The starting design is a 91-residue minibinder that lays its strands and a helix against a ferredoxin from Pseudomonadota.

Target: MYVILTSKPGQFRTELAPGMAQVEAYDYLFYGRKRAGFVVASIEHEVKVRVIDESADEPVVNLVPSKFLEKFDTLAAARAQLESLSHFGSMDIQLVKQ

Starting design: QNLFGPGYKFLGLSPLKPKDGKRKVIMVLFAREKKTNNLALQTLYIENGKHYALTTTYDQELDEDLEVETVEITKKEMQEKIFLLLFVDNQ

The two are predicted to dock like this:
């Protein structure tokens, strides 16, 4: 099973939890500027994911149950869903694998 | 217009695969309510040609789902929420 984790520069980052492993990472560019990062991760069991709010002077950790994340049976399914975010009309959007 | 007003801190999204036959799930949005420190998890989906936002409030201290509410929204509202979250104001 795979999940997609999100980060946004200057706002929040998401850490991998025990039982998860990064498989692929992508930069999401809007008119050449990075707006988000996506990590496709394998997940062995449900865990609580650390989502760290970095917009304040002191980081705030939030524990988000992975039960709320969509699960993908295959890596190809996860990739296809990420690709769908690059197709918003005629806008210059790029999903760049790292 | 913002799914999460000024009392919330946006914490992320999870793009979802469409699910034919019953419900086409588009996105899950995560936010923290500042006053309570509860999480708000909002699933945007389409069912029978109508657009919905299902919100689960989650007490992260108690590890409990508190409230579940579904509201019909317009196609325009859904598109605007997705656009604002993905593309606007990453400074």
């Amino acid at each position: 099973m795979y999940v997609i984790l999100t980060s946004k520069p200057g706002q929040f980052r998401t850490e991998l939890a025990p039982g998860m492993a990064q498989v692929e990472a992508y930069d999401y560019l809007f008119y050449g500027r990075k707006r988000a990062g996506f990590v496709v991760a394998s997940i062995e069991h449900e865990v609580k994911v650390r989502v760290i709010d970095e917009s304040a002077d002191e980081p705030v950790v939030n524990l988000v149950p992975s039960k709320f994340l969509e699960k993908f049976d295959t890596l190809a399914a996860a990739r296809a869903q990420l690709e769908s975010l690059s197709h918003f009309g005629s806008m210059d959007i790029q999903l760049v694998k790292q | 217009q913002n799914l999460f007003g000024p009392g919330y801190k946006f914490l992320g999204l999870s793009p979802l695969k469409p699910k034919d036959g019953k419900r086409k799930v588009i996105m899950v949005l995560f936010a923290r309510e500042k006053k309570t420190n509860n999480l708000a998890l909002q699933t945007l989906y389409i069912e029978n040609g109508k657009h919905y936002a299902l919100t689960t409030t989650y007490d992260q201290e108690l590890d409990e789902d508190l409230e579940v509410e579904t509201v019909e929204i317009t196609k325009k509202e859904m598109q605007e929420k997705i656009f604002l979250l993905l593309f606007v104001d990453n400074q």

All structures and changes in binding described here come from computational prediction, with nothing measured at the bench.

The binder's first strand makes a backbone hydrogen bond to target Thr6, and its middle strands cover target Val64, Pro65, Phe68 and Leu69. Its helix meets another hydrophobic patch, formed by target Tyr28, Phe30, Phe88, Met91 and Ile93. Each variant is made from, and compared with, the best design so far, called the working design.

## Position 85

What does Leu85→Tyr do in the binder's helix? Predicted binding is essentially unchanged, so leucine stays. Both residues hydrogen-bond to target Lys8 through the backbone, which may explain why the larger side chain matters little.

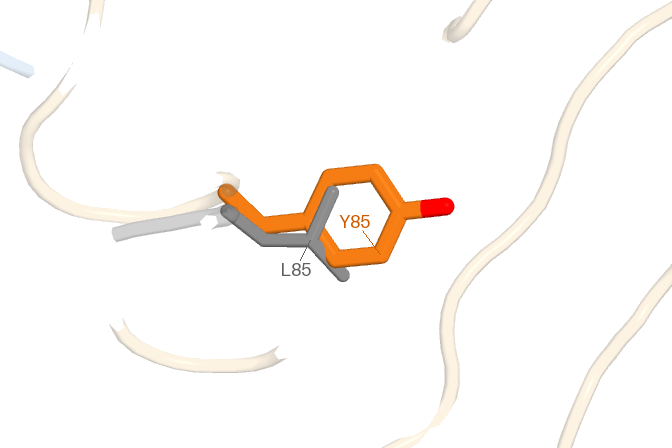
Binder Leu85→Tyr, old side chain gray and new orange; target residues, blue in close-ups, are too distant to appear here. Each close-up shows one of several predicted models, with close polar atoms joined by dashes; the text follows the consensus of the predictions, so the two can differ.

## Position 41

How does Leu41→Ile fare in the binder's third strand? It improves predicted binding and enters the working design. Either isomer touches target Phe68, while binder Leu16 shifts from target Glu70 toward Gln81, which binder Pro18 now also meets. Isoleucine branches near the backbone and generally suits strands, so it may steady this surface.

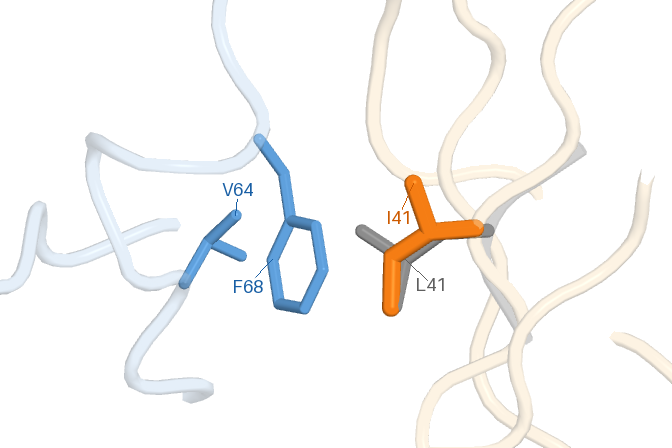
Binder Leu41→Ile with target Val64 and Phe68.

## Positions 17 and 87

What about Lys17→Leu/Phe87→Tyr, in a binder loop and the helix? Predicted binding is reduced, and neither is kept. Leucine trades the lysine's contact with target Glu70 for Gln81. Tyrosine retains the phenylalanine's hydrophobic neighbors and adds a hydrogen bond to target Tyr28. Burying a hydroxyl could be costly, as could removing a positive charge near Glu70, but the effects cannot be separated.

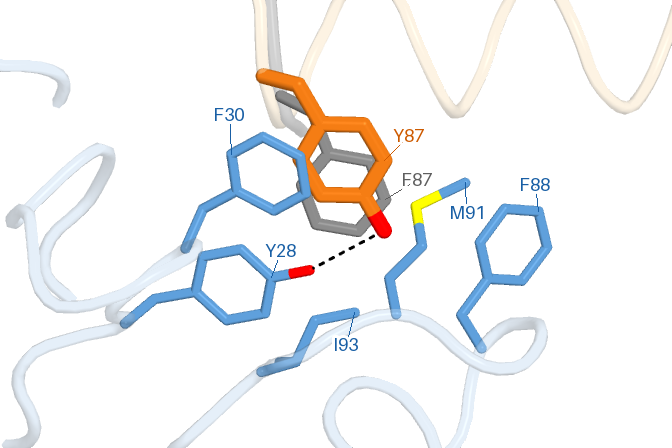
Binder Phe87→Tyr among target Tyr28, Phe30, Phe88, Met91 and Ile93.

## Position 16

What follows when Leu16→Gly removes a side chain from that loop? Predicted binding improves, and glycine is carried forward. Where leucine leaned against target Gln81, glycine makes a backbone hydrogen bond to it. Contacts along the first strand rearrange, with binder Ser14 gaining a hydrogen bond to the backbone of target Ile4. Glycine's flexibility may let this stretch settle more comfortably.

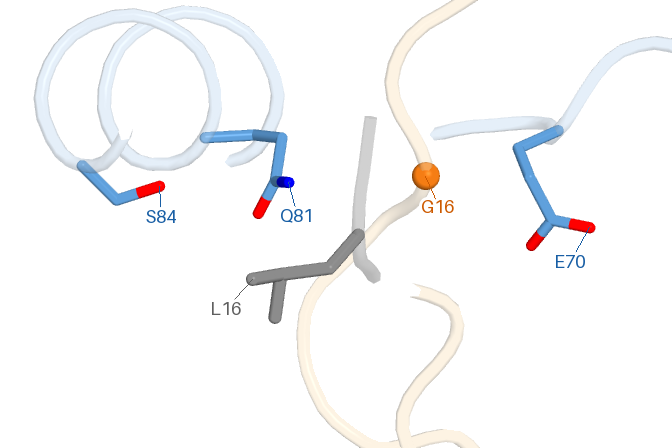
Binder Leu16→Gly near target Glu70, Gln81 and Ser84.

## Position 83

How does the binder's helix take Phe83→Val? The substitution reduces predicted binding and is dropped. Phenylalanine reaches target Met91, whereas valine touches target Phe88. Although binder Phe87 picks up Met91, valine offers less surface and suits helices poorly, either of which could explain the loss.

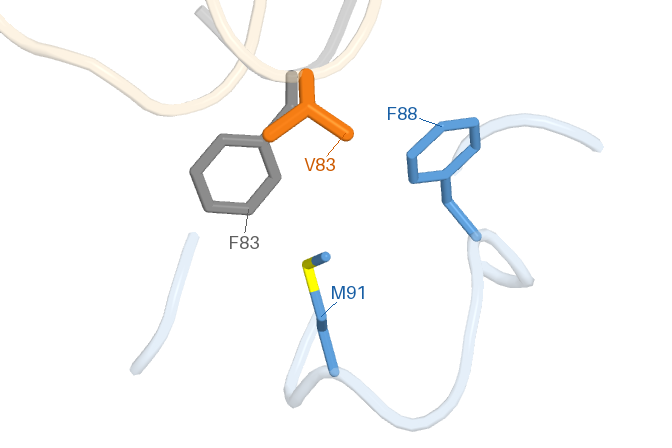
Binder Phe83→Val with target Phe88 and Met91.

## Position 9

Does Lys9→Arg make a difference in the binder's first strand? Predicted binding stays about the same, and lysine remains. Lysine touches target Asp53 and hydrogen-bonds to Ser55; arginine instead forms a salt bridge with Asp53. Meanwhile, binder Asp63 loses its bridge to target Lys48, so gains and losses may cancel.

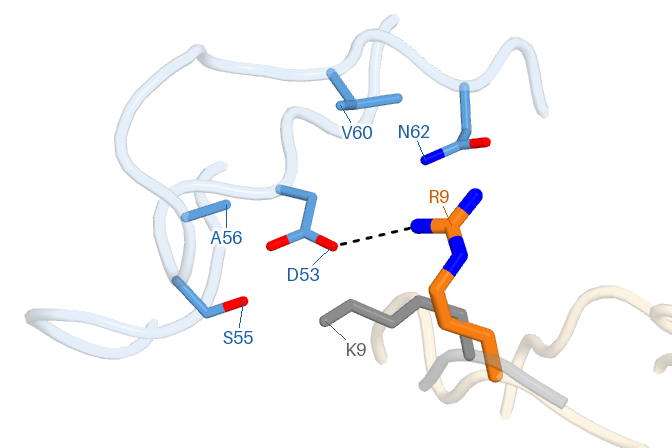
Binder Lys9→Arg near target Asp53, Ser55 and Asn62.

## Position 39

What comes of Leu39→Ile in the binder's third strand? It leaves predicted binding much as it was and is not adopted. The side chain's contact moves from target Val64 to Asn62. The same exchange helped at binder position 41, so isoleucine's preference for strands does not guarantee a gain.

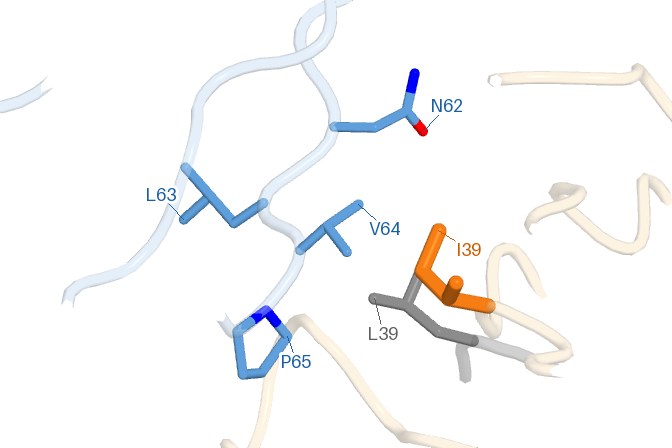
Binder Leu39→Ile alongside target Asn62, Leu63, Val64 and Pro65.

## Position 32

And Arg32→Lys, in the binder's second strand? There is no clear change in predicted binding, so arginine stays. Both side chains hydrogen-bond to target Asn62, and lysine also rests against it. Either long, positive donor appears adequate.

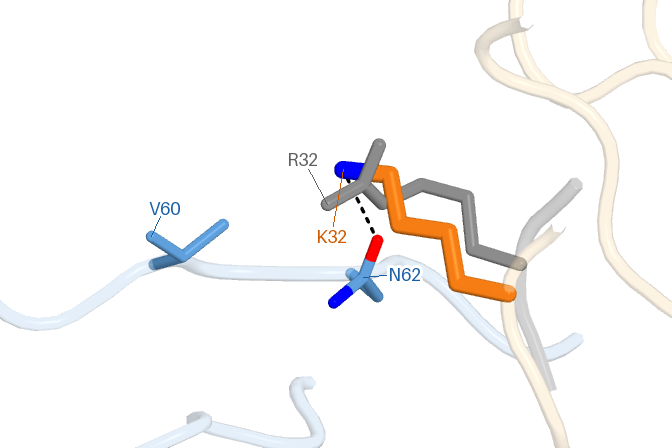
Binder Arg32→Lys with target Val60 and Asn62.

## Positions 58 and 63

Where does Tyr58→Val/Asp63→Asn, in the binder's fourth and fifth strands, lead? It leads to reduced predicted binding, and the pair is set aside. Tyrosine spans target Pro65 and Phe68, but valine reaches only Phe68. Neutral asparagine turns the salt bridge with target Lys48 into a hydrogen bond. Lost coverage, lost charge pairing or both could be responsible.

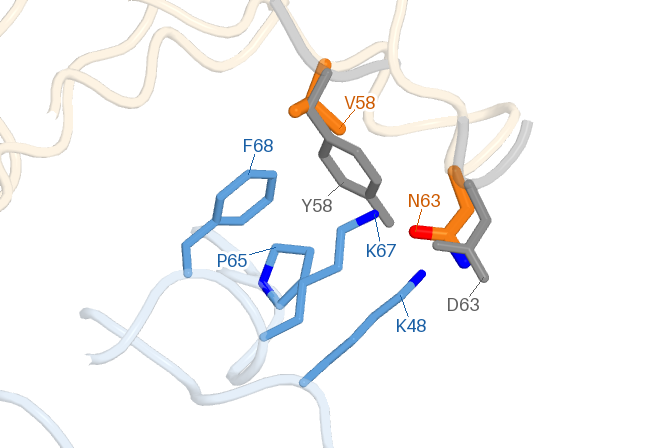
Binder Tyr58→Val/Asp63→Asn with target Lys48, Pro65, Lys67 and Phe68.

## Position 79

What is the effect of Gln79→Met in the binder's helix? Predicted binding holds roughly level, and glutamine is retained. Glutamine has no consistent partner, while hydrophobic methionine reaches target Phe88. An added contact need not bring a predicted benefit.

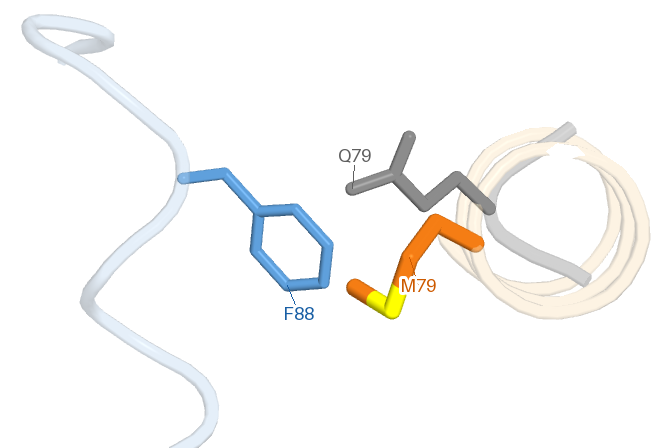
Binder Gln79→Met beside target Phe88.

## Position 11

How does Leu11→Ile play out in the binder's first strand? Predicted binding is improved, making this the working design. Both residues lie against target Asn62, so the contacts do not explain the gain. Isoleucine's affinity for a strand conformation is one possibility.

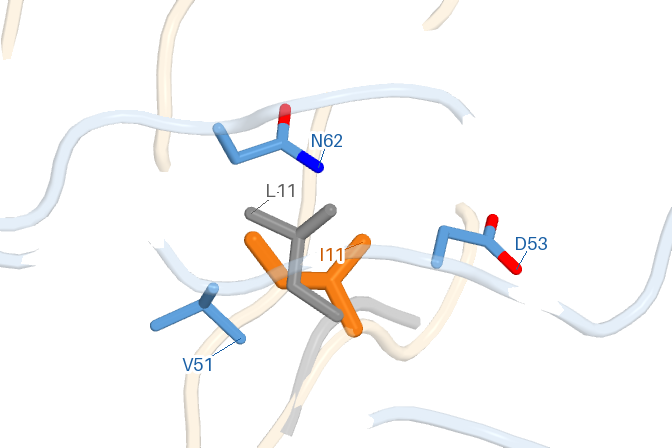
Binder Leu11→Ile near target Val51, Asp53 and Asn62.

## Position 25

Does Val25→Ile matter in the binder's second strand? Predicted binding hardly moves, and valine stays. Each touches target Glu70, and the extra carbon finds no new partner.

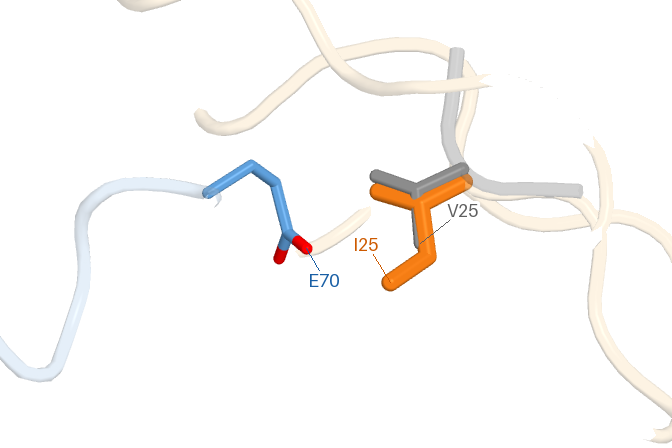
Binder Val25→Ile beside target Glu70.

## Positions 11 and 18

What happens with Ile11→Val/Pro18→Lys, in the binder's first strand and the following loop? The variant is about even in predicted binding and is not taken up. Valine preserves the contact with target Asn62. Proline sits against target Phe72 and Gln81, whereas lysine only grazes Gln81, suggesting that those loop contacts are dispensable in this setting.

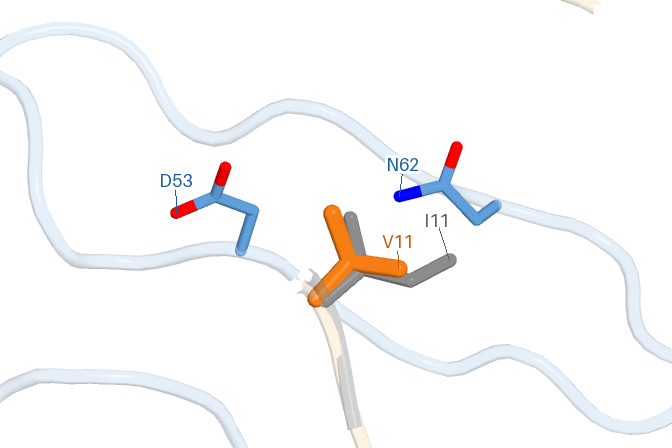
Binder Ile11→Val with target Asp53 and Asn62.

## Positions 85 and 86

How does the binder's helix respond to Leu85→Ala/Leu86→Tyr? The pair improves predicted binding, and both join the working design. Their backbone hydrogen bonds to target Lys8 persist. At position 86, leucine touched target Tyr28 and Phe88; tyrosine meets target Tyr28, Phe38 and Leu85. Binder Asp89 and Asn90 also gain hydrogen bonds to target Gln11. The ring may fill this hydrophobic area better, though neither substitution is tested alone.

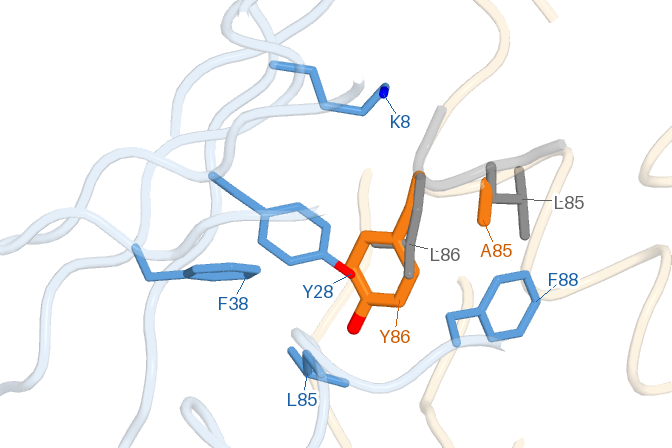
Binder Leu85→Ala/Leu86→Tyr among target Lys8, Tyr28, Phe38, Leu85 and Phe88.

## Position 11 again

What does Ile11→Val do by itself in the binder's first strand? Predicted binding is effectively unchanged, so isoleucine remains. Both contact target Asn62 and, unlike leucine, branch next to the backbone, which suggests that shape matters more than size here.

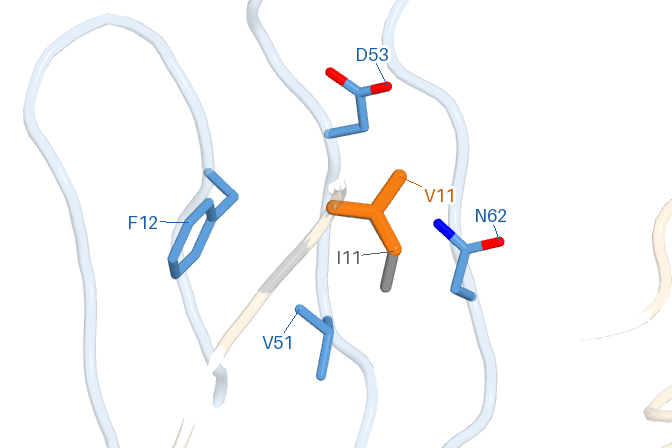
Binder Ile11→Val near target Phe12, Val51, Asp53 and Asn62.

## Position 25 again

What of Val25→Tyr in the binder's second strand? It makes little difference to predicted binding, and valine is kept. The ring meets target Glu70 as valine did, and binder Val28 now touches Glu70 too. As isoleucine was also neutral, this position seems tolerant of size.

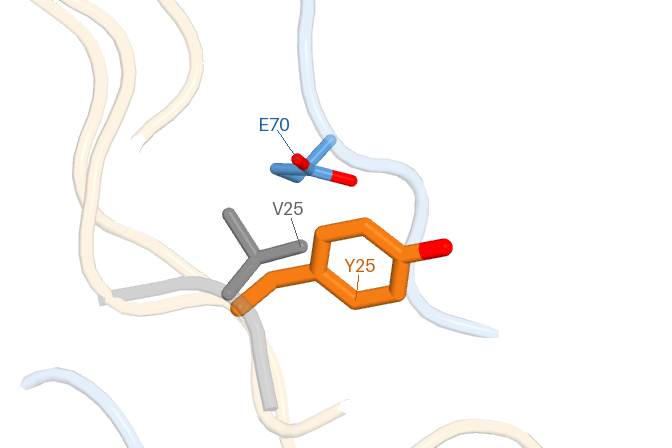
Binder Val25→Tyr beside target Glu70.

## What this target wants

The best design carries Leu11→Ile/Leu16→Gly/Leu41→Ile/Leu85→Ala/Leu86→Tyr. Its predicted binding is greatly improved over the start, and its interface is modelled with confidence.

Best design: QNLFGPGYKFIGLSPGKPKDGKRKVIMVLFAREKKTNNLAIQTLYIENGKHYALTTTYDQELDEDLEVETVEITKKEMQEKIFLAYFVDNQ

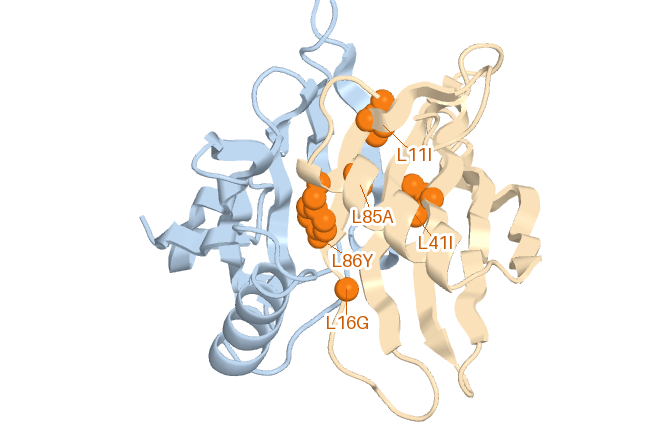
The whole final complex, target pale blue and binder pale orange, with side chains that differ from the start as orange spheres.

The predictions favor an aromatic helix face, with binder Phe83, Tyr86 and Phe87 covering target Tyr28, Phe30, Phe38, Phe88 and Met91. Alongside Tyr86, alanine suffices at binder position 85, which binds through its backbone. In the strands, they favor isoleucine or valine at position 11 against target Asn62, isoleucine at 41 against target Phe68, and tyrosine at 58 across target Pro65 and Phe68. Glycine is preferred to leucine at loop position 16.

Complementary charges complete the modelled interface: binder Lys9 and Arg32 pair with target Asp53, and binder Asp63, Asp65 and Asp89 with target Lys48, Lys67 and Arg35, respectively. Either lysine or arginine serves at 9 and 32, and positions 25, 39 and 79 tolerate the alternatives tried. The predictions argue against valine at 83, against shrinking 58 while neutralizing 63, and against combining leucine at 17 with tyrosine at 87.